The binder covered a largely helical face of the target, a PAS domain S-box protein from a Candidatus Saccharibacteria bacterium, along with neighboring loops and a short stretch of strand. All structures and binding effects described here were computed, not measured, and may be mistaken.

Target sequence: MSEEFAYPNSFDDVVKLQQVPAVAIDHNSFFTFVNEMFTKTYGWTSDELLSQAVTRIMPEHMRNVHMVGFSRFLVTEQPRIIGKPVRVSIVCKNNEIMNVELFIISDKKDGQWRFAAIINPLMD

Starting binder, a 94-residue helical miniprotein: SFWEALKEMSIEERAKLHQKMVKEFNKKKKEAEKKMKAAGVDKRKILKELVYLLFEVYKKYGADEEDLIEMLEEFSDVLSEEDMEDILRRLREQ

Backbone model:
Amino acid sequence: MSEEFAYPNSFDDVVKLQQVPAVAIDHNSFFTFVNEMFTKTYGWTSDELLSQAVTRIMPEHMRNVHMVGFSRFLVTEQPRIIGKPVRVSIVCKNNEIMNVELFIISDKKDGQWRFAAIINPLMD
Amino acid sequence: SFWEALKEMSIEERAKLHQKMVKEFNKKKKEAEKKMKAAGVDKRKILKELVYLLFEVYKKYGADEEDLIEMLEEFSDVLSEEDMEDILRRLREQ
């Protein structure tokens, strides 16, 4: 029996979620959406993050890796982590680092990539 | 290094730099893809050219050769060693 967790199937499904932390970024990697559960869980308000680079919520050692990885995706359109759950770290507003499960969905709107993610804290 | 310089920048400065670099690359990408596809250039050669153009932008904004070599490792699954050496050689010539 496989473990089947019903991850969202589309960008729109992610941005509609209210009970799990969710965000979205544009093709420049800037936040376009931050839901209330994300704020409640990690402390960053929507006003603080909108139009800011996603690297703001990353540990320093991951920021450069993300810039290269994001650029690599724009060039190759070959995802490494998109569409599957991965374990990463996030920096909370209070500067605590939390381990989280990241699940990203991408699509194109008007010819431009956009990305939506659920980001659940890991308890174990 | 380029990466260390980024750490010293404010969030706003980093965001503006990232946005400027991405916009410049996307413009170059669009122009190059249009020309190369119209000329019937195969997909592998288009990919190689796009990586060159990306790295040209990074070099313009301060990445040195050591930074660029480190970045090329992120493309080792889609580029041959010969392709990566060719890209570095082209970047050195400019």
């Amino acid at each position: 029996m496989s473990e089947e967790f019903a991850y969202p199937n589309s960008f729109d499904d992610v941005v509609k979620l209210q009970q799990v932390p969710a965000v979205a970024i544009d093709h420049n990697s800037f936040f376009t959406f931050v839901n209330e559960m994300f704020t409640k869980t990690y402390g960053w308000t929507s006003d603080e993050l909108l139009s800011q680079a996603v690297t703001r919520i990353m540990p320093e050692h991951m920021r450069n890796v993300h810039m290269v990885g994001f650029s690599r995706f724009l060039v190759t359109e070959q995802p490494r982590i998109i569409g599957k759950p991965v374990r990463v770290s996030i920096v909370c507003k209070n500067n605590e680092i939390m381990n989280v499960e990241l699940f990203i969905i991408s699509d194109k709107k008007d010819g431009q990539w956009r990305f939506a993610a659920i980001i659940n804290p890991l308890m174990d | 290094s380029f990466w260390e310089a980024l750490k010293e920048m404010s969030i706003e400065e980093r965001a503006k730099l990232h946005q400027k670099m991405v916009k410049e690359f996307n413009k170059k990408k669009k122009e190059a893809e249009k020309k190369m596809k119209a000329a019937g250039v195969d997909k592998r050669k288009i990919l190689k050219e796009l990586v060159y153009l990306l790295f040209e932008v990074y070099k313009k904004y301060g990445a040195d050769e050591e930074d660029l070599i480190e970045m090329l490792e992120e493309f080792s699954d889609v580029l041959s060693e010969e392709d990566m050496e060719d890209i570095l050689r082209r970047l050195r010539e400019q």

At the start, the binder's first helix lay against the target's Asn64, Met67 and Val68, while its second ran from the target's Arg56 past Phe30 to Val75. Its third and fourth helices covered the target's Ser71, Arg72, Val75 and Thr76, and its Glu74 and Asp77 formed salt bridges with target arginines. Each variant was compared with the baseline, the best design up to that point, and all substitutions were in the binder.

The first variant had phenylalanine in place of Ala15, tyrosine in place of Gln19 and glutamine in place of Val78. Its predicted hold on the target was looser than the baseline's. In the second helix, Phe15 rested on the target's Ala53, which alanine had only grazed, and Tyr19 kept the contact with the target's Phe30. Gln78, in a loop, still met the target's Thr76. These contacts did not explain the loss.

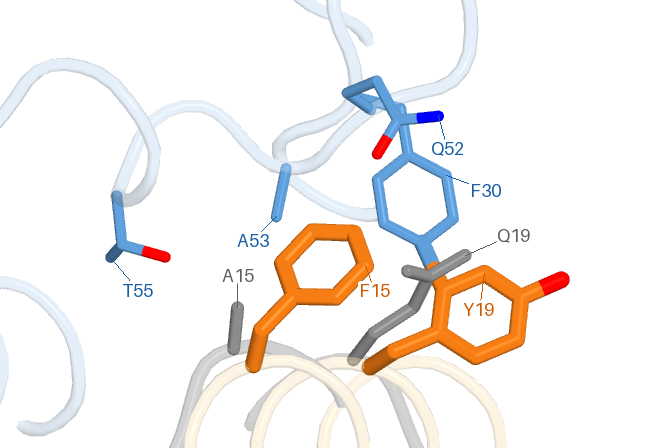
Phenylalanine in place of Ala15 and tyrosine in place of Gln19 near the target's Phe30, Gln52, Ala53 and Thr55, with the old binder laid onto the new pose (old side chains gray, new ones orange, target residues blue). Throughout, dashed lines are the polar contacts of just the one model drawn; the discussion ignores those that don't recur across predictions.

Arginine in place of Gln19, tyrosine in place of Leu54 and threonine in place of Val78 were together predicted to be unfavorable. Arg19 reached the target's Asn28 as well as Phe30, while the binder's Val22 lost Asn28. Thr78 traded contact with the target's Thr76 for a hydrogen bond to Arg72. In the third helix, Tyr54 occupied leucine's site on the target's Ser71 and Val75, where a larger, more polar side chain may have fitted less well.

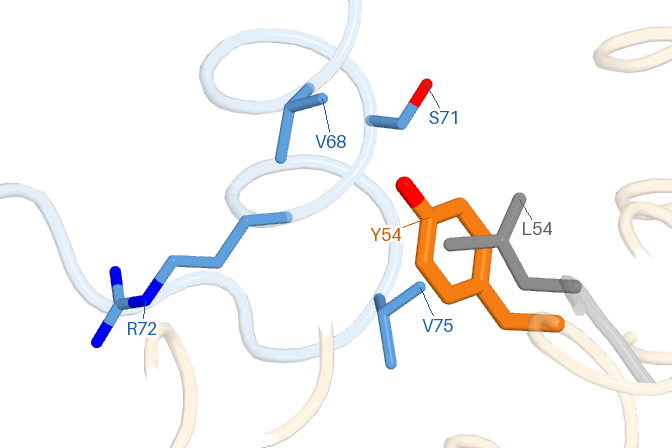
Tyrosine in place of Leu54, with the target's Val68, Ser71, Arg72 and Val75.

Glutamate in place of Ala15, by itself, made an about equivalent binder in the prediction. The longer side chain lay against the target's Gln52 and Ala53 and hydrogen-bonded to the Ala53 backbone. The cost of drawing a carboxylate out of water may have offset those new contacts.

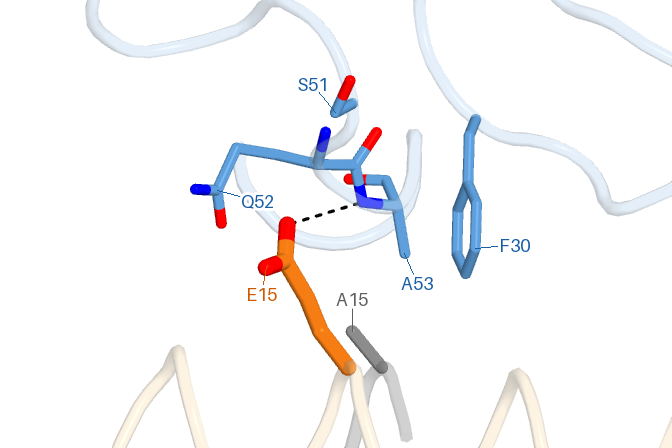
Glutamate in place of Ala15, with the target's Phe30, Ser51, Gln52 and Ala53.

For tyrosine in place of Lys7, glutamate in place of Gln19 and tryptophan in place of Phe25, the predicted outcome was a loss of affinity. Tyr7, in the first helix, settled on the target's Glu60, and Glu19 stayed on its Phe30. Trp25, in the second helix, covered the target's Leu74 as well as Val75. However, the binder's Leu54 lost the target's Val75 and its Phe75 lost Thr76, so the larger ring may have displaced its neighbors.

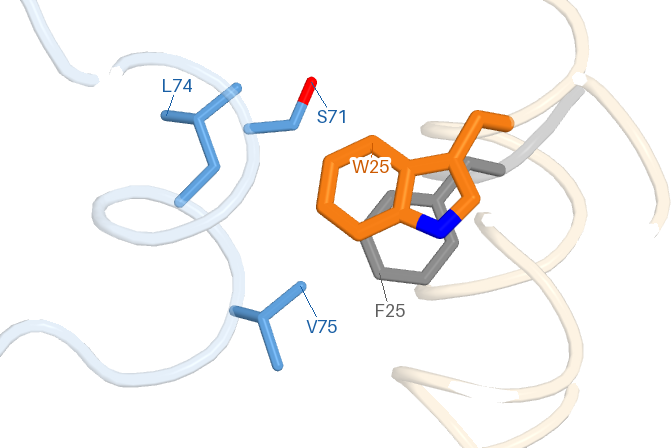
Tryptophan in place of Phe25, with the target's Ser71, Leu74 and Val75.

Asparagine in place of Lys29 was a wash in the modelling. This second-helix lysine had only brushed the target's Leu74, and asparagine made no lasting contact. A few interactions elsewhere lapsed without evident cost, including the hydrogen bond from the binder's Tyr58 to the target's Ser71.

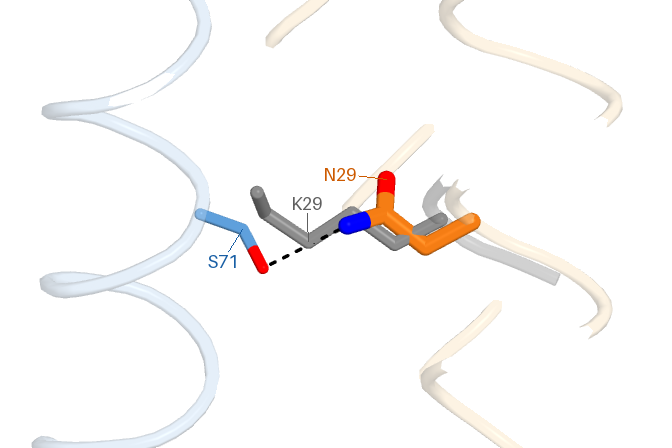
Asparagine in place of Lys29, with the target's Ser71 and the old binder laid onto the new pose.

With leucine in place of Ile11, valine in place of Ala15 and tyrosine in place of Val51, the predicted hold was far looser than the baseline's. Ile11 had rested on the target's Arg56, Ala15 had sat near its Phe30 and Ala53, and Val51, in the third helix, had skimmed its Val75. The variant could not be placed reliably on the target. Crowding by the larger residues at 15 or 51 was possible, but no new contacts were available to check.

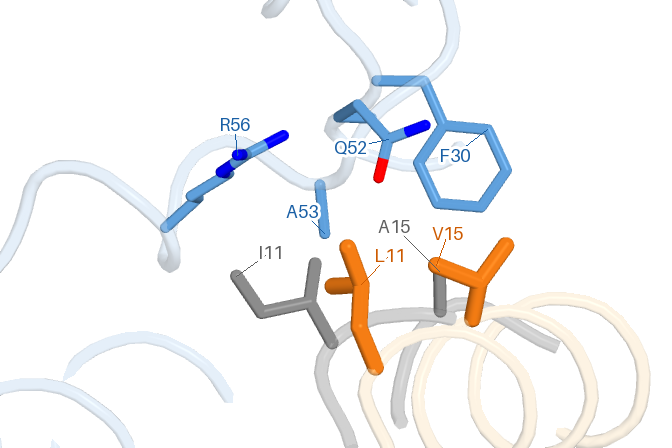
Leucine in place of Ile11 and valine in place of Ala15, laid onto the earlier pose beside the target's Phe30, Gln52, Ala53 and Arg56.

Serine in place of Trp3, threonine in place of Arg14 and threonine in place of Val22 had little predicted effect as a set. Serine gave up tryptophan's broad contact with the target's Asn64, Met67 and Val68, but the binder's Phe2 and Leu6 moved onto Asn64. Thr14 still touched the target's Arg63 without bringing a like charge to it, and Thr22 stayed on the target's Asn28. Lost packing and relieved repulsion may have balanced.

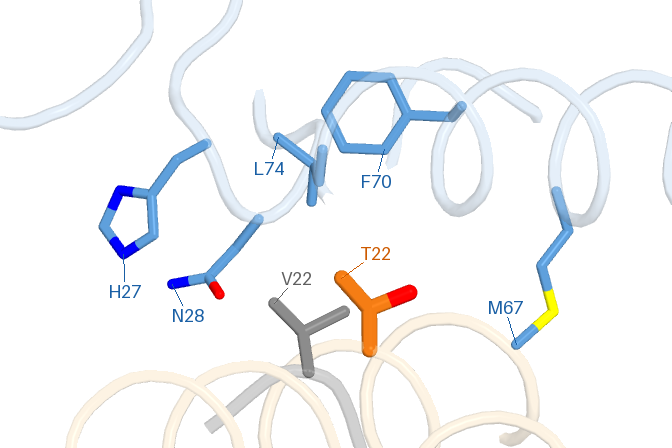
Threonine in place of Val22, with the target's His27, Asn28, Met67, Phe70 and Leu74.

Relative to the baseline, alanine in place of Leu50 left the binder's predicted affinity about the same. Both side chains sat in the third helix at the fringe of the target's Val75, so there was little contact to lose. New hydrogen bonds from the binder's Asn26 to the target's His27 and Asn28 brought no net benefit.

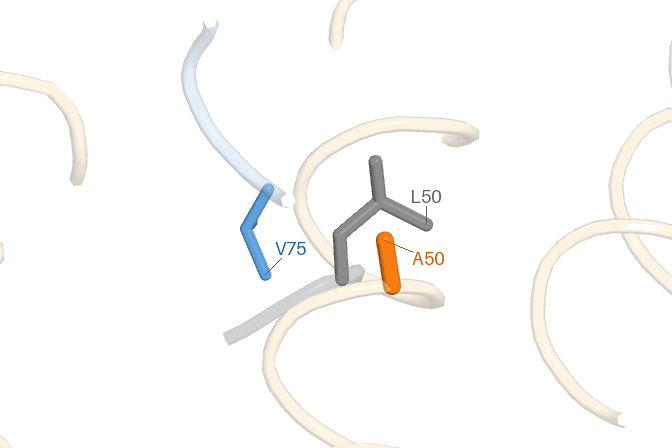
Alanine in place of Leu50, with the target's Val75.

For glutamine in place of Leu54 alone, the computed outcome was a loss of affinity. Glutamine lay on the same target residues, Ser71 and Val75, and the binder's Val51 also came to touch Val75. A polar amide probably suited this site less well than leucine, since it had to shed water against a valine without gaining a hydrogen bond to the target.

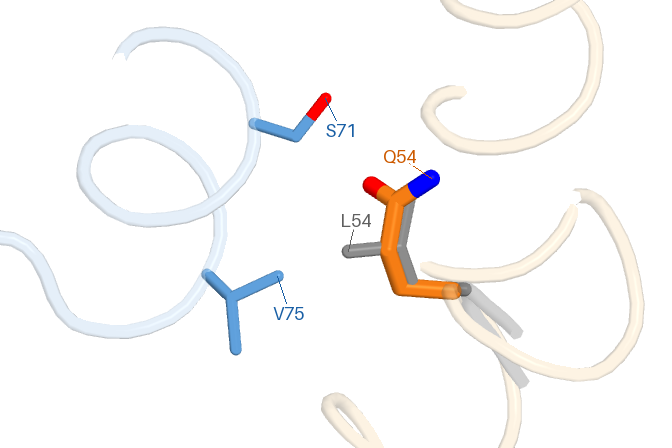
Glutamine in place of Leu54, with the target's Ser71 and Val75.

Tyrosine in place of Ala15, tryptophan in place of Leu6 and tyrosine in place of Phe75 amounted to a predicted loss against the baseline. Trp6, in the first helix, turned glancing contacts into a hydrogen bond to the target's Asn64 and packing on its Met67. Tyr15 made only marginal contact around the target's Ala53. Tyr75, in the fourth helix, lay on the target's Arg72 and Thr76 as phenylalanine had, with no bond to the target from its hydroxyl. None of the substitutions could be singled out as the cause.

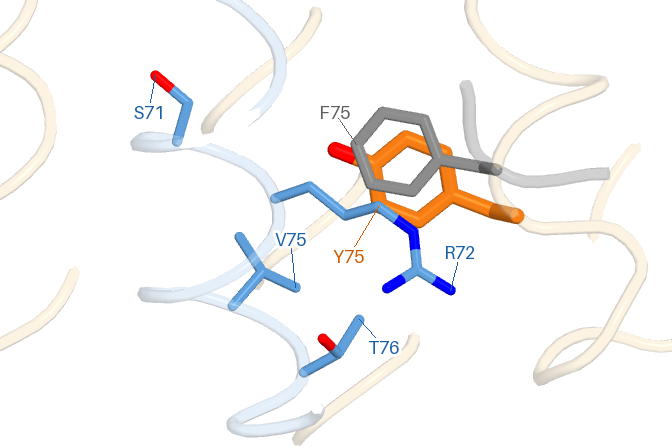
Tyrosine in place of Phe75, with the target's Ser71, Arg72, Val75 and Thr76.

With lysine in place of Gln19, the predicted hold was far firmer, and this variant became the baseline. The side chain moved from the target's Phe30 to its Asn28. The binder's Val22 left Asn28 and joined Phe25 on the target's Leu74, while the backbone of the binder's Trp3 gained a hydrogen bond to the target's Asn64. Lysine formed no salt bridge, so the benefit may have come from the second helix settling onto a nonpolar patch. Arginine here had been part of a losing variant, which left charge alone a doubtful explanation.

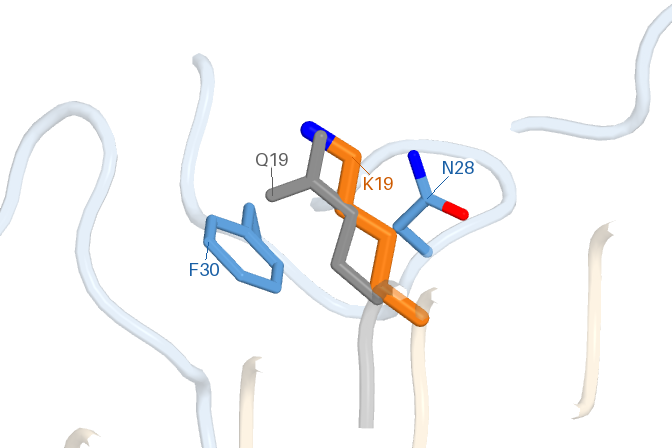
Lysine in place of Gln19, with the target's Asn28 and Phe30.

Arginine in place of Lys7, lysine in place of Leu54 and arginine in place of Glu74 were predicted to be strongly unfavorable, and no dependable bound arrangement emerged. Lys7 had lain against the target's Glu60, and Leu54 on its Ser71 and Val75. Glu74, in the fourth helix, had touched the target's Val68 and formed a salt bridge with its Arg80. Reversing that charge beside target arginines and pressing a lysine against a valine were both plausible causes.

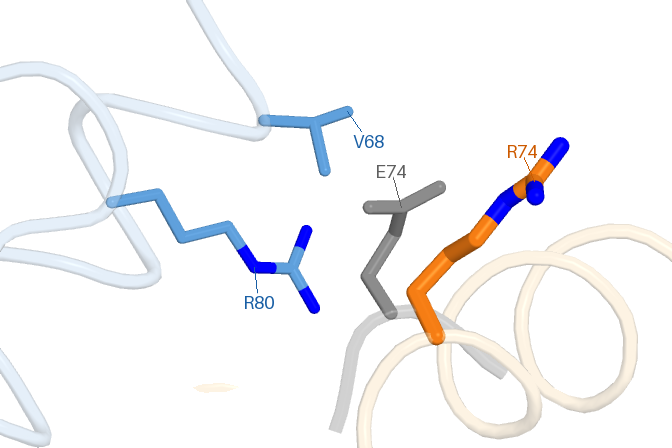
Arginine in place of Glu74, laid onto the earlier pose beside the target's Val68 and Arg80.

Phenylalanine in place of Trp3, leucine in place of Ile11 and glutamine in place of Glu56 made a better binder in the prediction, and all were carried forward. Phe3 kept the backbone hydrogen bond to the target's Asn64 and the packing on Asn64 and Val68, but released Met67. Leu11 retained the target's Arg63 and let go of Arg56. Position 56, in the third helix, stayed clear of the target. The contacts did not account for the gain, though it suggested that Leu11 alone had not caused the earlier steep loss.

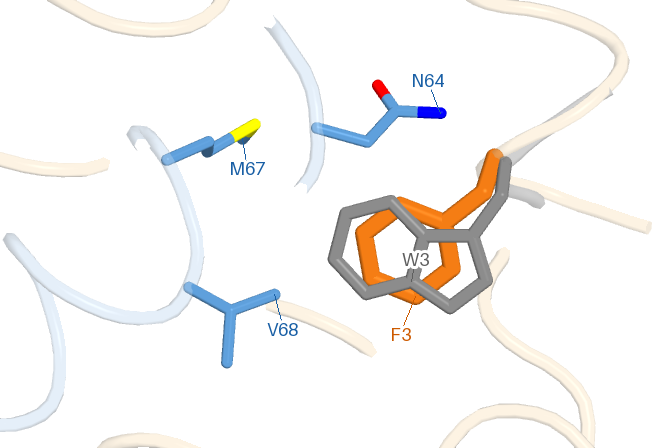
Phenylalanine in place of Trp3, with the target's Asn64, Met67 and Val68.

For glycine in place of Ala15, phenylalanine in place of His18 and glutamine in place of Met84, the predicted outcome was a gain of affinity, and the baseline took up the whole set. Phe18, in the second helix, lay on the target's Met67 and Phe70 as histidine had, but its nonpolar ring probably matched them better. Gly15 gave up most of alanine's contact with the target's Phe30, and position 84, in the fifth helix, remained off the interface. The binder's Arg14 gained a salt bridge with the target's Glu60, despite lying close to Arg63. The credit could not be divided among the substitutions.

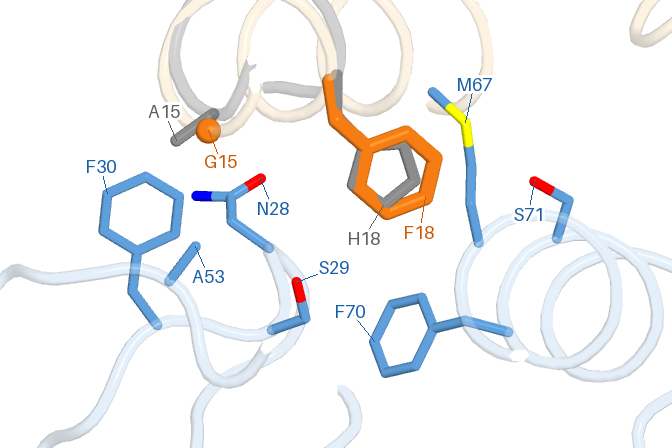
Phenylalanine in place of His18 and glycine in place of Ala15, with the target's Asn28, Ser29, Phe30, Ala53, Met67, Phe70 and Ser71.

Arginine in place of Lys7, methionine in place of Phe18 and glutamate in place of Lys29 came out as a computed loss. Arg7 formed a salt bridge with the target's Glu60, but the binder's Arg14 lost its own. Met18 kept the target's Met67 and Phe70, though without a flat ring to lay against them. In this baseline, Lys29 had bonded to the target's Leu74 backbone and paired with its Glu77. Glutamate did neither and may have been repelled, and the binder's Phe25 also slipped off Leu74.

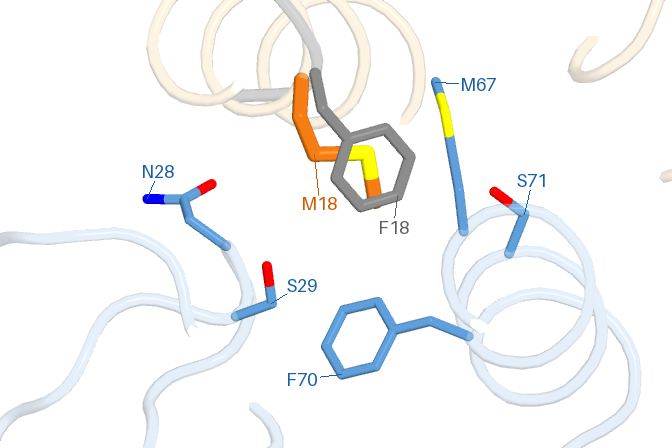
Methionine in place of Phe18, with the target's Asn28, Ser29, Met67, Phe70 and Ser71.

With arginine in place of Lys19, serine in place of Met21 and leucine in place of Phe75, the predicted hold was far looser than the baseline's. Arg19 kept the target's Phe30 but lost Asn28, and Ser21, in the second helix, lost methionine's faint contact with the target's Met67. Leu75 reached only the target's Arg72, where phenylalanine had also spanned Val75 and Thr76. The binder's Phe3 came away from the target's Asn64 and Val68 too, suggesting a shift across the interface.

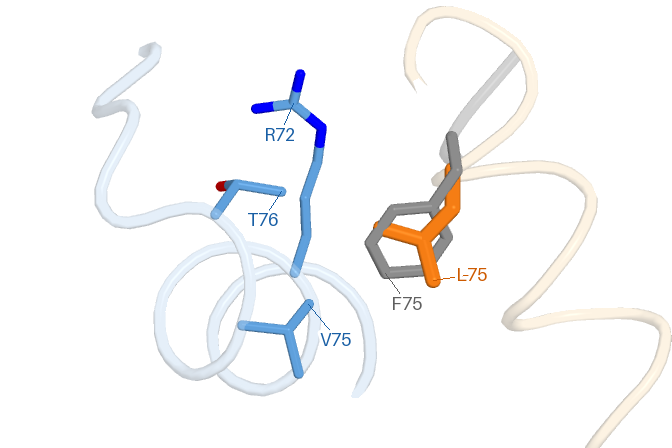
Leucine in place of Phe75, with the target's Arg72, Val75 and Thr76.

The best design overall carried Phe3, Leu11, Gly15, Phe18, Lys19, Gln56 and Gln84. It was predicted to bind far better than the starting binder, with a confidently modelled interface.

Final binder: SFFEALKEMSLEERGKLFKKMVKEFNKKKKEAEKKMKAAGVDKRKILKELVYLLFQVYKKYGADEEDLIEMLEEFSDVLSEEDQEDILRRLREQ

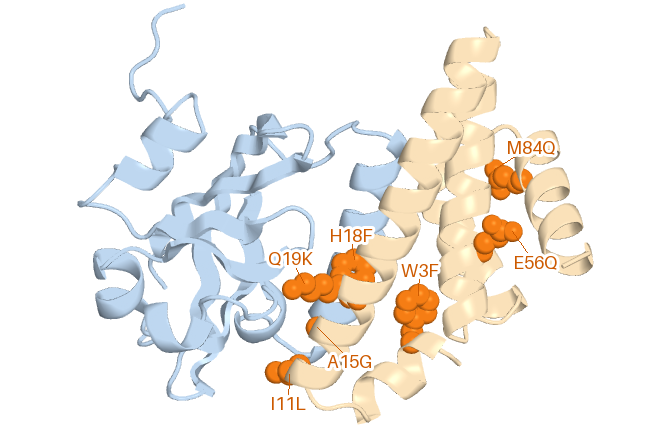
The final complex, with the target in pale blue, the binder in pale orange and side chains that differ from the start as orange spheres.

The predictions favored nonpolar cover for the target's exposed helical face. The binder supplied Phe3 on Asn64 and Val68, Phe18 on Met67 and Phe70, Val22 and Phe25 on Leu74, and Leu47, Leu54 and Phe75 around Val75. Around that patch they favored lysine at binder position 19, beside the target's Asn28 and Phe30, and matched charges: the binder's Arg14 and Lys29 facing Glu60 and Glu77, and its Glu74 and Asp77 facing the Arg72 and Arg80 pair. Lys19 and Leu54 had the clearest support, since single substitutions tested both. Position 50 tolerated alanine, and position 15 tolerated glutamate or glycine.

The predictions disfavored a polar residue at binder position 54. On evidence from combined substitutions only, they also argued against aromatic bulk at 15, tryptophan at 25, replacing Phe18 or Phe75, and reversing the charge at 29 or 74. Extra contacts alone often brought no predicted gain, and the favored side chains were those that suited the surface beneath them.